The target is a myoglobin-like protein from Gigantopelta aegis.

Target sequence: MCETIKADWNNKIAKDLQGHGTAIFVNFLIANPDEQKKFTKFATVAADGLPGNSQLQAHALVVMKKLGEIINAPDINAATKDLAASHKTMNVLVPNFKKLFVVIVDYVVAKAGADRGTWTAALDAIAVAIGSQQG

Starting nanobody, numbered sequentially along the chain: QVQLVETGGGLVQPGGSLKLSCAASGSTSSIRSMGWYRQAPGKQRELVATMLRSGRINSEDSVKGRFTISRDNAKNTVYLQMNSLKPEDTAVYYCNAVAYLKLYFIYWGQGTQVTVSS

In silico complex, binder last:
Amino acid sequence: MCETIKADWNNKIAKDLQGHGTAIFVNFLIANPDEQKKFTKFATVAADGLPGNSQLQAHALVVMKKLGEIINAPDINAATKDLAASHKTMNVLVPNFKKLFVVIVDYVVAKAGADRGTWTAALDAIAVAIGSQQG
Amino acid sequence: QVQLVETGGGLVQPGGSLKLSCAASGSTSSIRSMGWYRQAPGKQRELVATMLRSGRINSEDSVKGRFTISRDNAKNTVYLQMNSLKPEDTAVYYCNAVAYLKLYFIYWGQGTQVTVSS
Repeated sequence: MCETIKADWNNKIAKDLQGHGTAIFVNFLIANPDEQKKFTKFATVAADGLPGNSQLQAHALVVMKKLGEIINAPDINAATKDLAASHKTMNVLVPNFKKLFVVIVDYVVAKAGADRGTWTAALDAIAVAIGSQQG
Repeated sequence: QVQLVETGGGLVQPGGSLKLSCAASGSTSSIRSMGWYRQAPGKQRELVATMLRSGRINSEDSVKGRFTISRDNAKNTVYLQMNSLKPEDTAVYYCNAVAYLKLYFIYWGQGTQVTVSS
């Protein structure tokens, strides 16, 4: 990833991965309520209970750690290989990842003053890498 | 932007009481809920109690009847009254706020240590 993306991530977002991840996931599920059903451990949690839900918080942290690994990796295809394979078996494909990525871009623009165009391009590259490995 | 400052932690004997305070500042009109989490050594951070803007309270079963969350809206402050404290209540207690301004944001205080020990 370009140095601007790495700097935004490492200097701003990575300081509180669980907090930012939780907020991102809350915004994601509120914007995409049908996606919540895929997370069996918090599928029925009401919207006002999502920020405090410990399973959501734990899952969001896992997602944020993986995203940070991809952002900082020298080879995006290598970094996304296992993610692409595991999510294919769950029928989580490029359109599903893009729903989350839109929310991530909105969040980092608002919270970290990140450049929208730069972040959109970076997450699109991740989506392309995932899609090419899902066949 | 919301800032949260906790006070009221300390060392107390089993059966004792403490009252935690958390004062919010900044964009406080955007706050939709405030509350308390705790994290004991080697454990995940867990919900203790939250209060929504409506006044609805959510609290963990293990603290019901012993811990009471309350608020002072004029001061943008939430309190946690902790009674009948047990050694297993020993943890860092974190204030939490959920705010909404076009997007949801979650804010944490720096934490205050509560130690229940003889």

Nothing here is measured in a lab: every structure and every outcome is a computed prediction.

## Candidate 1: Y104L and I106F

Problem: After Y104L and I106F in the binder's CDR3 loop, does predicted binding go down?

Solution: No, it goes up, and both swaps carry forward. L104 keeps the backbone hydrogen bond to target N27 but loses tyrosine's packing against V26, N27 and I30. F106 still touches target T22 and trades A23 for P51, whose ring suits an aromatic neighbor. In the binder's framework, R45 gains a salt bridge with target D16 and a backbone hydrogen bond with Q18. Neither swap can be credited alone.

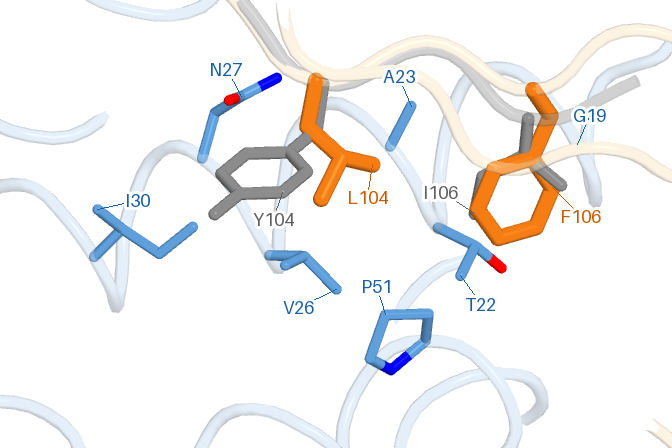
Y104L and I106F near target T22, N27 and P51, with old side chains gray, new ones orange and target residues blue. These views use one predicted model apiece and draw its polar contacts as dashes; the description keeps to bonds found in a majority of the models.

## Candidate 2: L52V and L103Y

Problem: What do L52V in CDR2 and L103Y in CDR3 do to predicted binding?

Solution: It becomes much weaker. The binder docks differently, and V52 lacks leucine's steady contact with target D48. L103 rested against target N27 and D106, whereas Y103 lies against D16, G19, H20 and A23 and hydrogen-bonds to D16. The larger ring may not fit the original site.

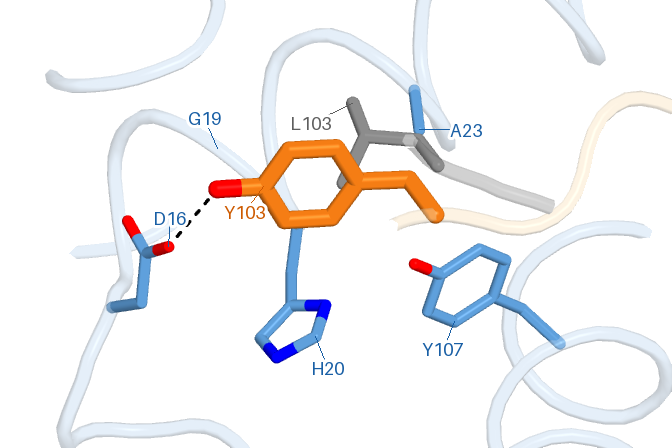
L103Y near target D16, H20 and A23, with the old binder laid onto the new pose.

## Candidate 3: Y107R

Problem: Is the binder's CDR3 swap Y107R a predicted upgrade?

Solution: No, it is a large downgrade. The tyrosine only grazed target K111, but arginine puts a positive charge beside that positive lysine. Binder R45 also loses its links to target D16 and Q18. Repulsion probably unsettles this edge of the interface.

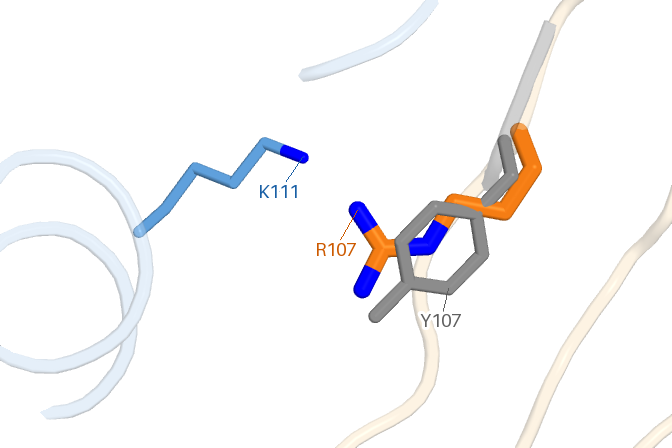
Y107R beside target K111.

## Candidate 4: L104E

Problem: Is the L104E variant expected to bind better or worse than the best design so far?

Solution: Much worse. L104 makes a backbone hydrogen bond to target N27, while the glutamate variant has no reliable placement on the target. Glutamate retains the same backbone atoms, so the likely trouble is its charge near the target's nonpolar V26 and I30.

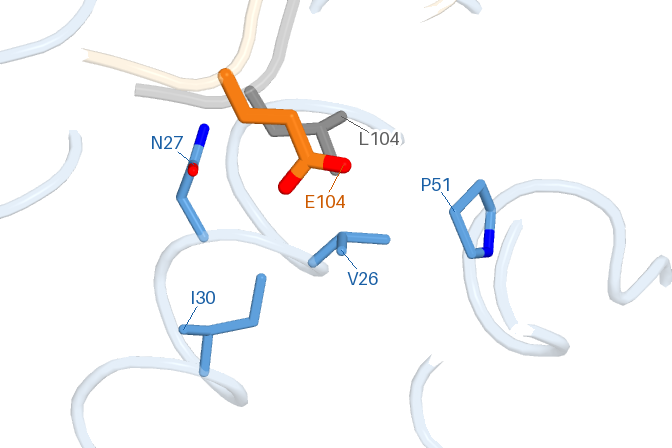
L104E laid onto the earlier design's pose, near target V26, N27 and I30.

## Candidate 5: L52K and L103I

Problem: With L52K and L103I, does predicted binding fall?

Solution: Yes, sharply. The two leucines touched target D48 and the N27/D106 pair, respectively, and the new arrangement is too uncertain to read. Lysine could in principle pair with D48, while isoleucine branches closer to the backbone than leucine and may fit differently. Either swap could be responsible.

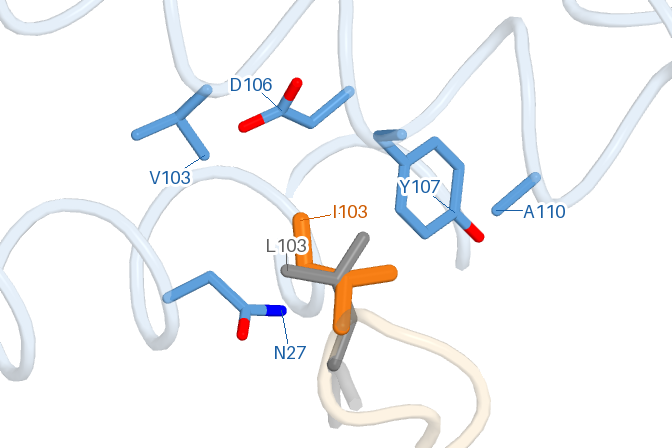
L103I near target N27, D106 and Y107.

## Candidate 6: F106Y and Y107K

Problem: What consequence do the binder swaps F106Y and Y107K have for modelled binding?

Solution: It weakens greatly, with no dependable docking. F106 lay against target T22 and P51, and binder Y107 brushed target K111. Lysine may repeat the charge conflict of Y107R, though the added hydroxyl at position 106 could also contribute.

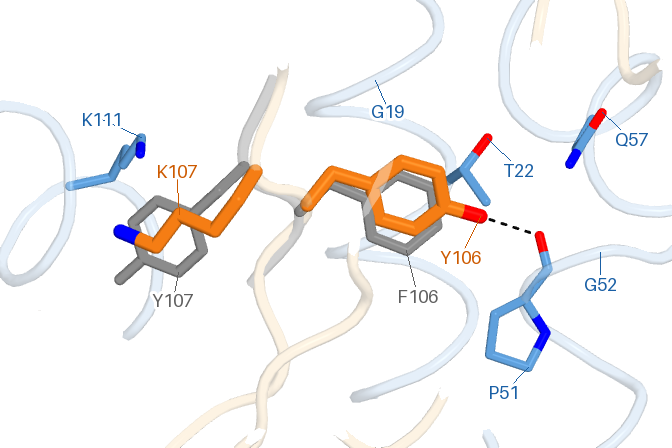
F106Y and Y107K near target T22, P51 and K111.

## Candidate 7: Y100L and L103I

Problem: Do the CDR3 swaps Y100L and L103I make a predicted upgrade?

Solution: No, a steep downgrade, and the binder finds no clear position. Y100 had no lasting target contact, whereas L103 leaned on target N27 and D106. Both candidates carrying L103I fare badly, which casts suspicion on isoleucine, although it is never tested alone.

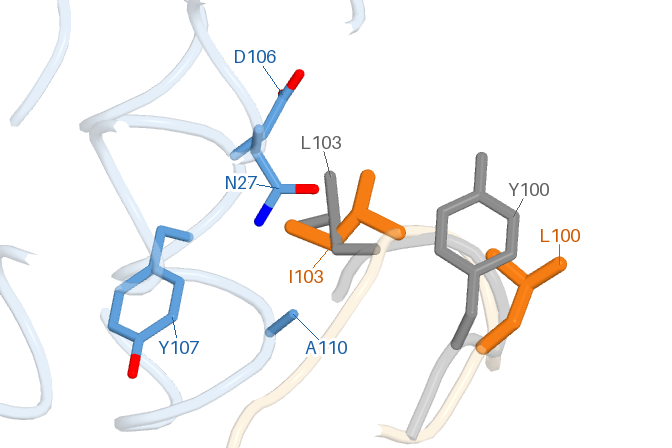
L103I and Y100L with target N27, D106, Y107 and A110.

## Candidate 8: F106Y and Y107F

Problem: Would a binder with F106Y and Y107F be predicted to bind better or worse than the best design so far?

Solution: Far worse. Y106 keeps target T22 and P51, adds A23 and hydrogen-bonds to the P51 backbone. F107 skims target K111 as tyrosine did, and binder L104 picks up target V26. These contacts do not explain the loss, and they show that an extra hydrogen bond need not improve a design.

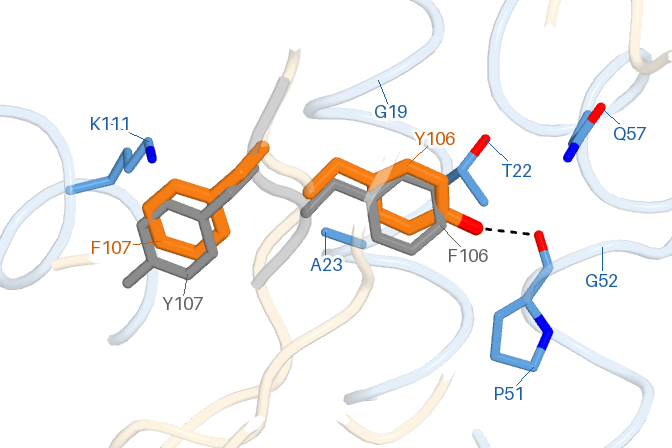
F106Y and Y107F near target T22, A23, P51 and K111.

## Candidate 9: L52D

Problem: Does L52D lower predicted binding?

Solution: Yes, by a lot. Leucine rested against target D48, and aspartate puts a second negative charge there. Binder F106 gains a contact with target G19, but that apparently cannot offset the likely repulsion.

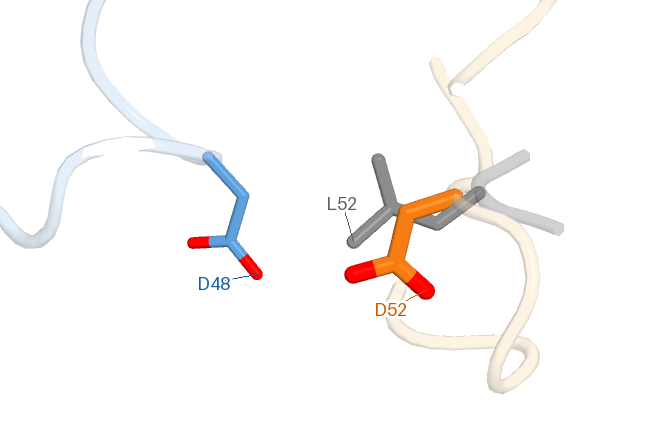
L52D beside target D48.

## Candidate 10: L52V and L101K

Problem: How do L52V and the CDR3 swap L101K affect predicted binding?

Solution: It becomes stronger, and both swaps join the best design so far. V52 preserves the contact with target D48 using a smaller, uncharged side chain. Position 101 makes no steady target contact as either leucine or lysine, so the contacts leave the gain unexplained. Since valine is tolerated here, L103Y becomes the likelier cause of the loss in candidate 2.

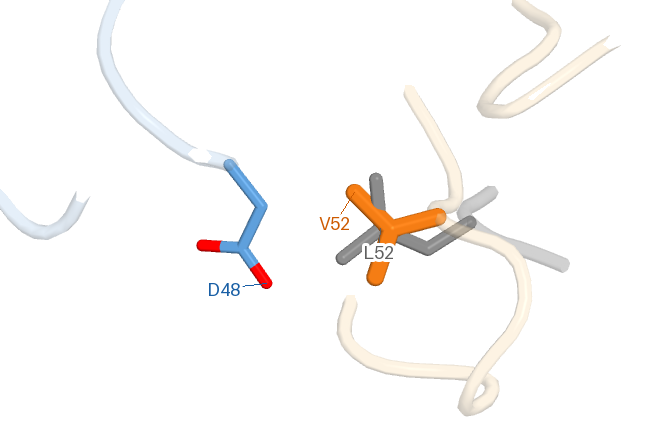
L52V beside target D48.

## Candidate 11: L104Y and F106H

Problem: Are L104Y and F106H together an upgrade in the prediction?

Solution: No, they are a major downgrade and give no trustworthy arrangement. Beforehand, L104 touched target A23 and bonded to N27 through the backbone, while F106 covered T22 and P51. Tyrosine at 104 was compatible with docking in the starting design, so the more polar histidine may be the problem, but the swaps are not separated.

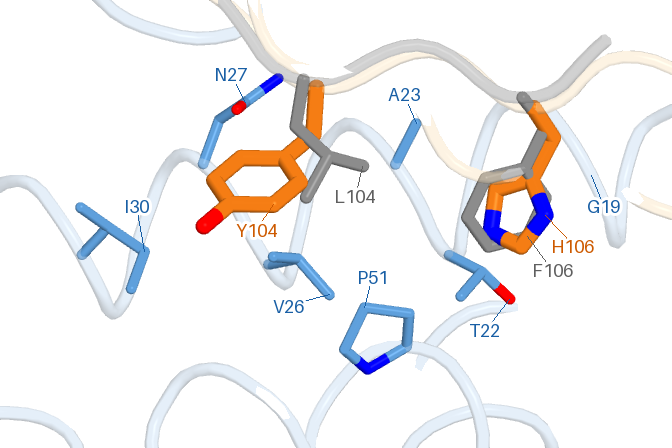
L104Y and F106H near target T22, A23, N27 and P51.

## Candidate 12: V52H and L104K

Problem: Should V52H with L104K bind better or worse than the best design so far, according to the prediction?

Solution: Much worse, and where the binder sits is unclear. Histidine replaces the small valine against target D48, and lysine replaces the leucine beside target A23 and N27. Together with L104E, this suggests that position 104 dislikes either charge, though V52H may share the blame.

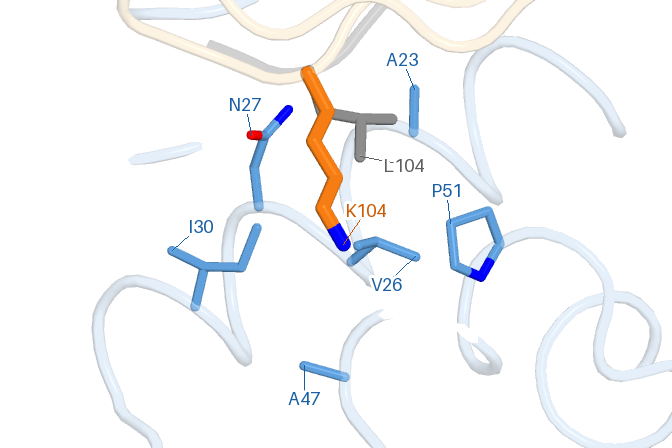
L104K laid onto the earlier design's pose, near target A23, V26, N27 and I30.

## Candidate 13: F106M

Problem: After F106M, does predicted binding drop?

Solution: No, it rises, and M106 is kept. Methionine holds on to target T22 but gives up phenylalanine's contact with P51. The lost contact does not account for the gain, but a flexible nonpolar chain may settle against the target's helix more easily than a rigid ring.

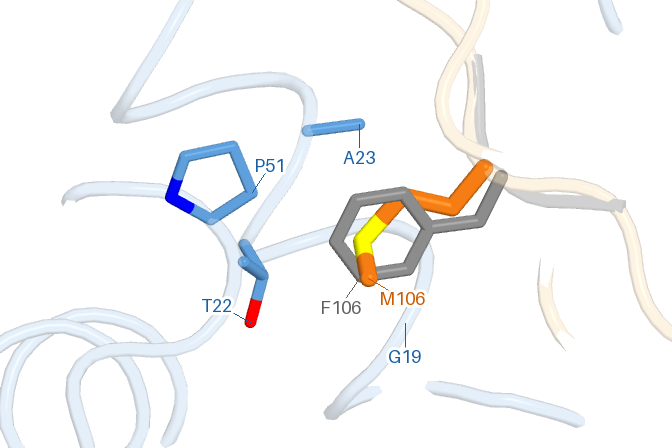
F106M near target T22, A23 and P51.

## Candidate 14: F105L

Problem: What does the CDR3 swap F105L mean for predicted binding?

Solution: It becomes weaker. F105 spans target Y107, A110 and K111, while leucine reaches only Y107. Other contacts shift too: binder Y37 moves its hydrogen bond from target Q57 to the P51 backbone, and M106 gains A23 and P51. Binder Y100 and L104 lose target I30 and A23, respectively. The broad ring seems to cover this helical patch better and steady the loop.

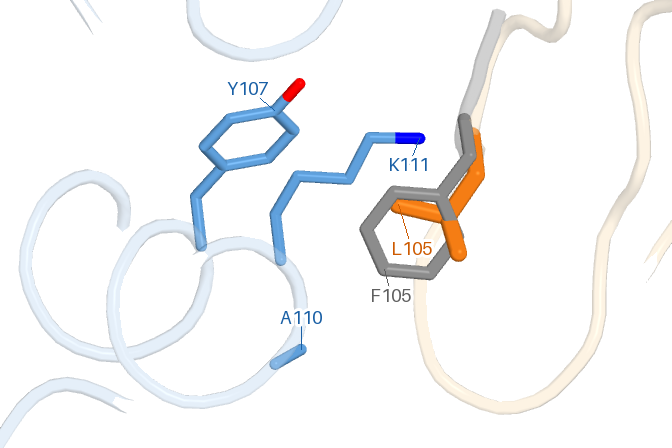
F105L against target Y107, A110 and K111.

## Candidate 15: V52R and V98G

Problem: Is V52R with the CDR3 swap V98G a predicted upgrade?

Solution: No, it is a large downgrade with no settled docking. The valines touched target D48 and P51, respectively. Glycine removes the side chain that met P51 and may loosen the loop, while arginine may crowd D48, which already pairs with binder R56. Their separate effects are unknown.

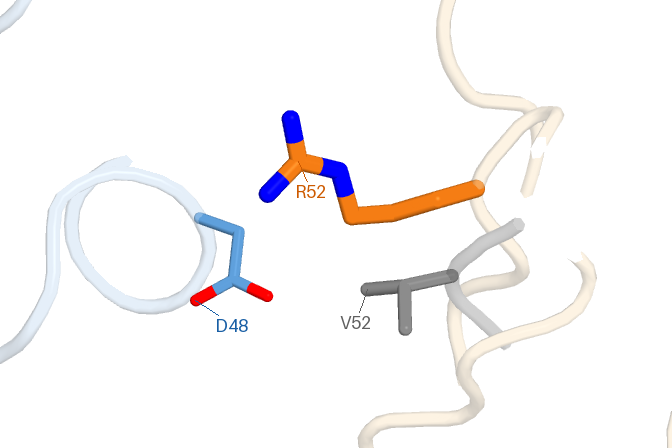
V52R beside target D48.

## Candidate 16: L104F and F105L

Problem: Is a variant with L104F and F105L expected to bind better or worse than the best design so far?

Solution: Far worse. F104 keeps the backbone hydrogen bond to target N27 but exchanges A23 and V26 for I30, which binder Y100 no longer touches. L105 again reaches only target Y107, and M106 gains A23. F105L alone cost less, so the ring at 104 probably adds to the damage, perhaps by displacing Y100.

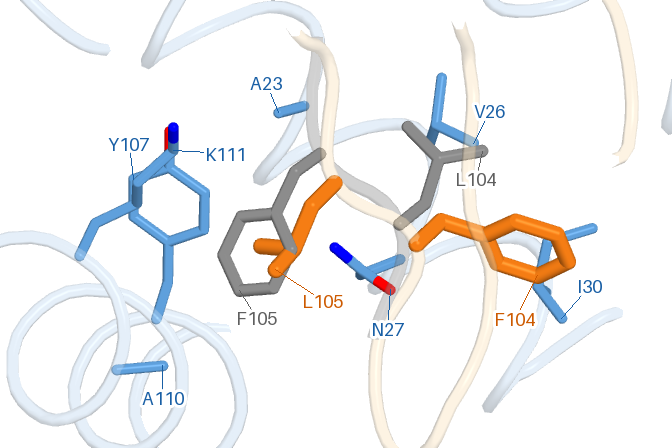
L104F and F105L near target V26, N27, I30, Y107 and K111.

## Candidate 17: R56Y and L103P

Problem: Does predicted binding decline with R56Y in CDR2 and L103P in CDR3?

Solution: Yes, steeply, and no credible placement emerges. Tyrosine cannot replace the salt bridge between R56 and target D48. Proline removes the leucine that met target N27 and D106, and it restricts the loop's backbone. Either change could plausibly disrupt the interface.

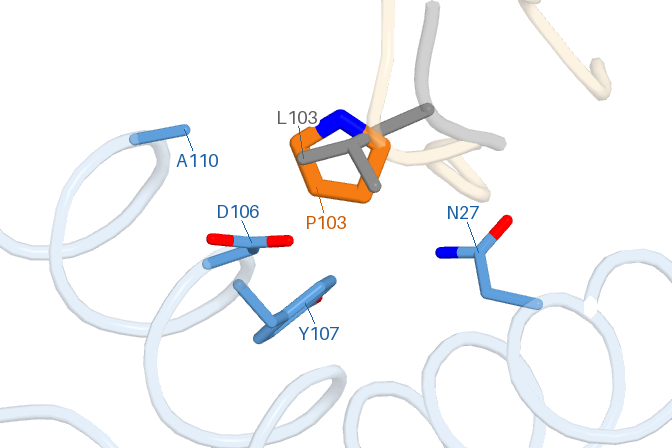
L103P near target N27, D106 and Y107.

## What this target wants from a binder

The best design overall is candidate 13, which differs from the start by L52V, L101K, Y104L and I106M. It is predicted to bind far better than the starting nanobody, with a confidently modelled interface.

Final sequence: QVQLVETGGGLVQPGGSLKLSCAASGSTSSIRSMGWYRQAPGKQRELVATMVRSGRINSEDSVKGRFTISRDNAKNTVYLQMNSLKPEDTAVYYCNAVAYKKLLFMYWGQGTQVTVSS

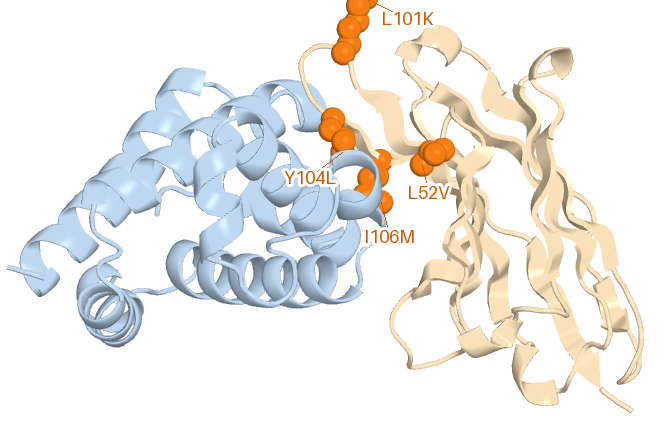
The final complex, with the target pale blue, the binder pale orange and the side chains that differ from the start as orange spheres.

The predictions favor a largely nonpolar CDR3 stretch laid against the target's helices. Binder L103 meets target N27 and D106, and every candidate replacing it loses ground, though always alongside another swap. L104 covers target A23 and V26 and makes a backbone hydrogen bond to N27. Position 105 prefers phenylalanine to leucine across target Y107, A110 and K111, while position 106 prefers flexible methionine to phenylalanine against T22. Binder V98 and Y100 extend the surface to target P51 and I30.

Around this center, the favored design pairs binder R56 with target D48 and places a small, uncharged side chain at 52 beside it. The framework contributes too, although no swap tests it: R45 engages target D16 and Q18, W108 hydrogen-bonds to D16, Y37 hydrogen-bonds to Q57, and L47 rests on G52.

The predictions argue most clearly against a negative charge at binder position 52 or 104 and a positive charge at binder position 107, next to target K111. With less certainty, because the swaps come in pairs, they also disfavor large polar residues at 52, lysine or phenylalanine at 104, and tyrosine or histidine at 106. Throughout, they appear to reward compatible shape and charge more than added contacts.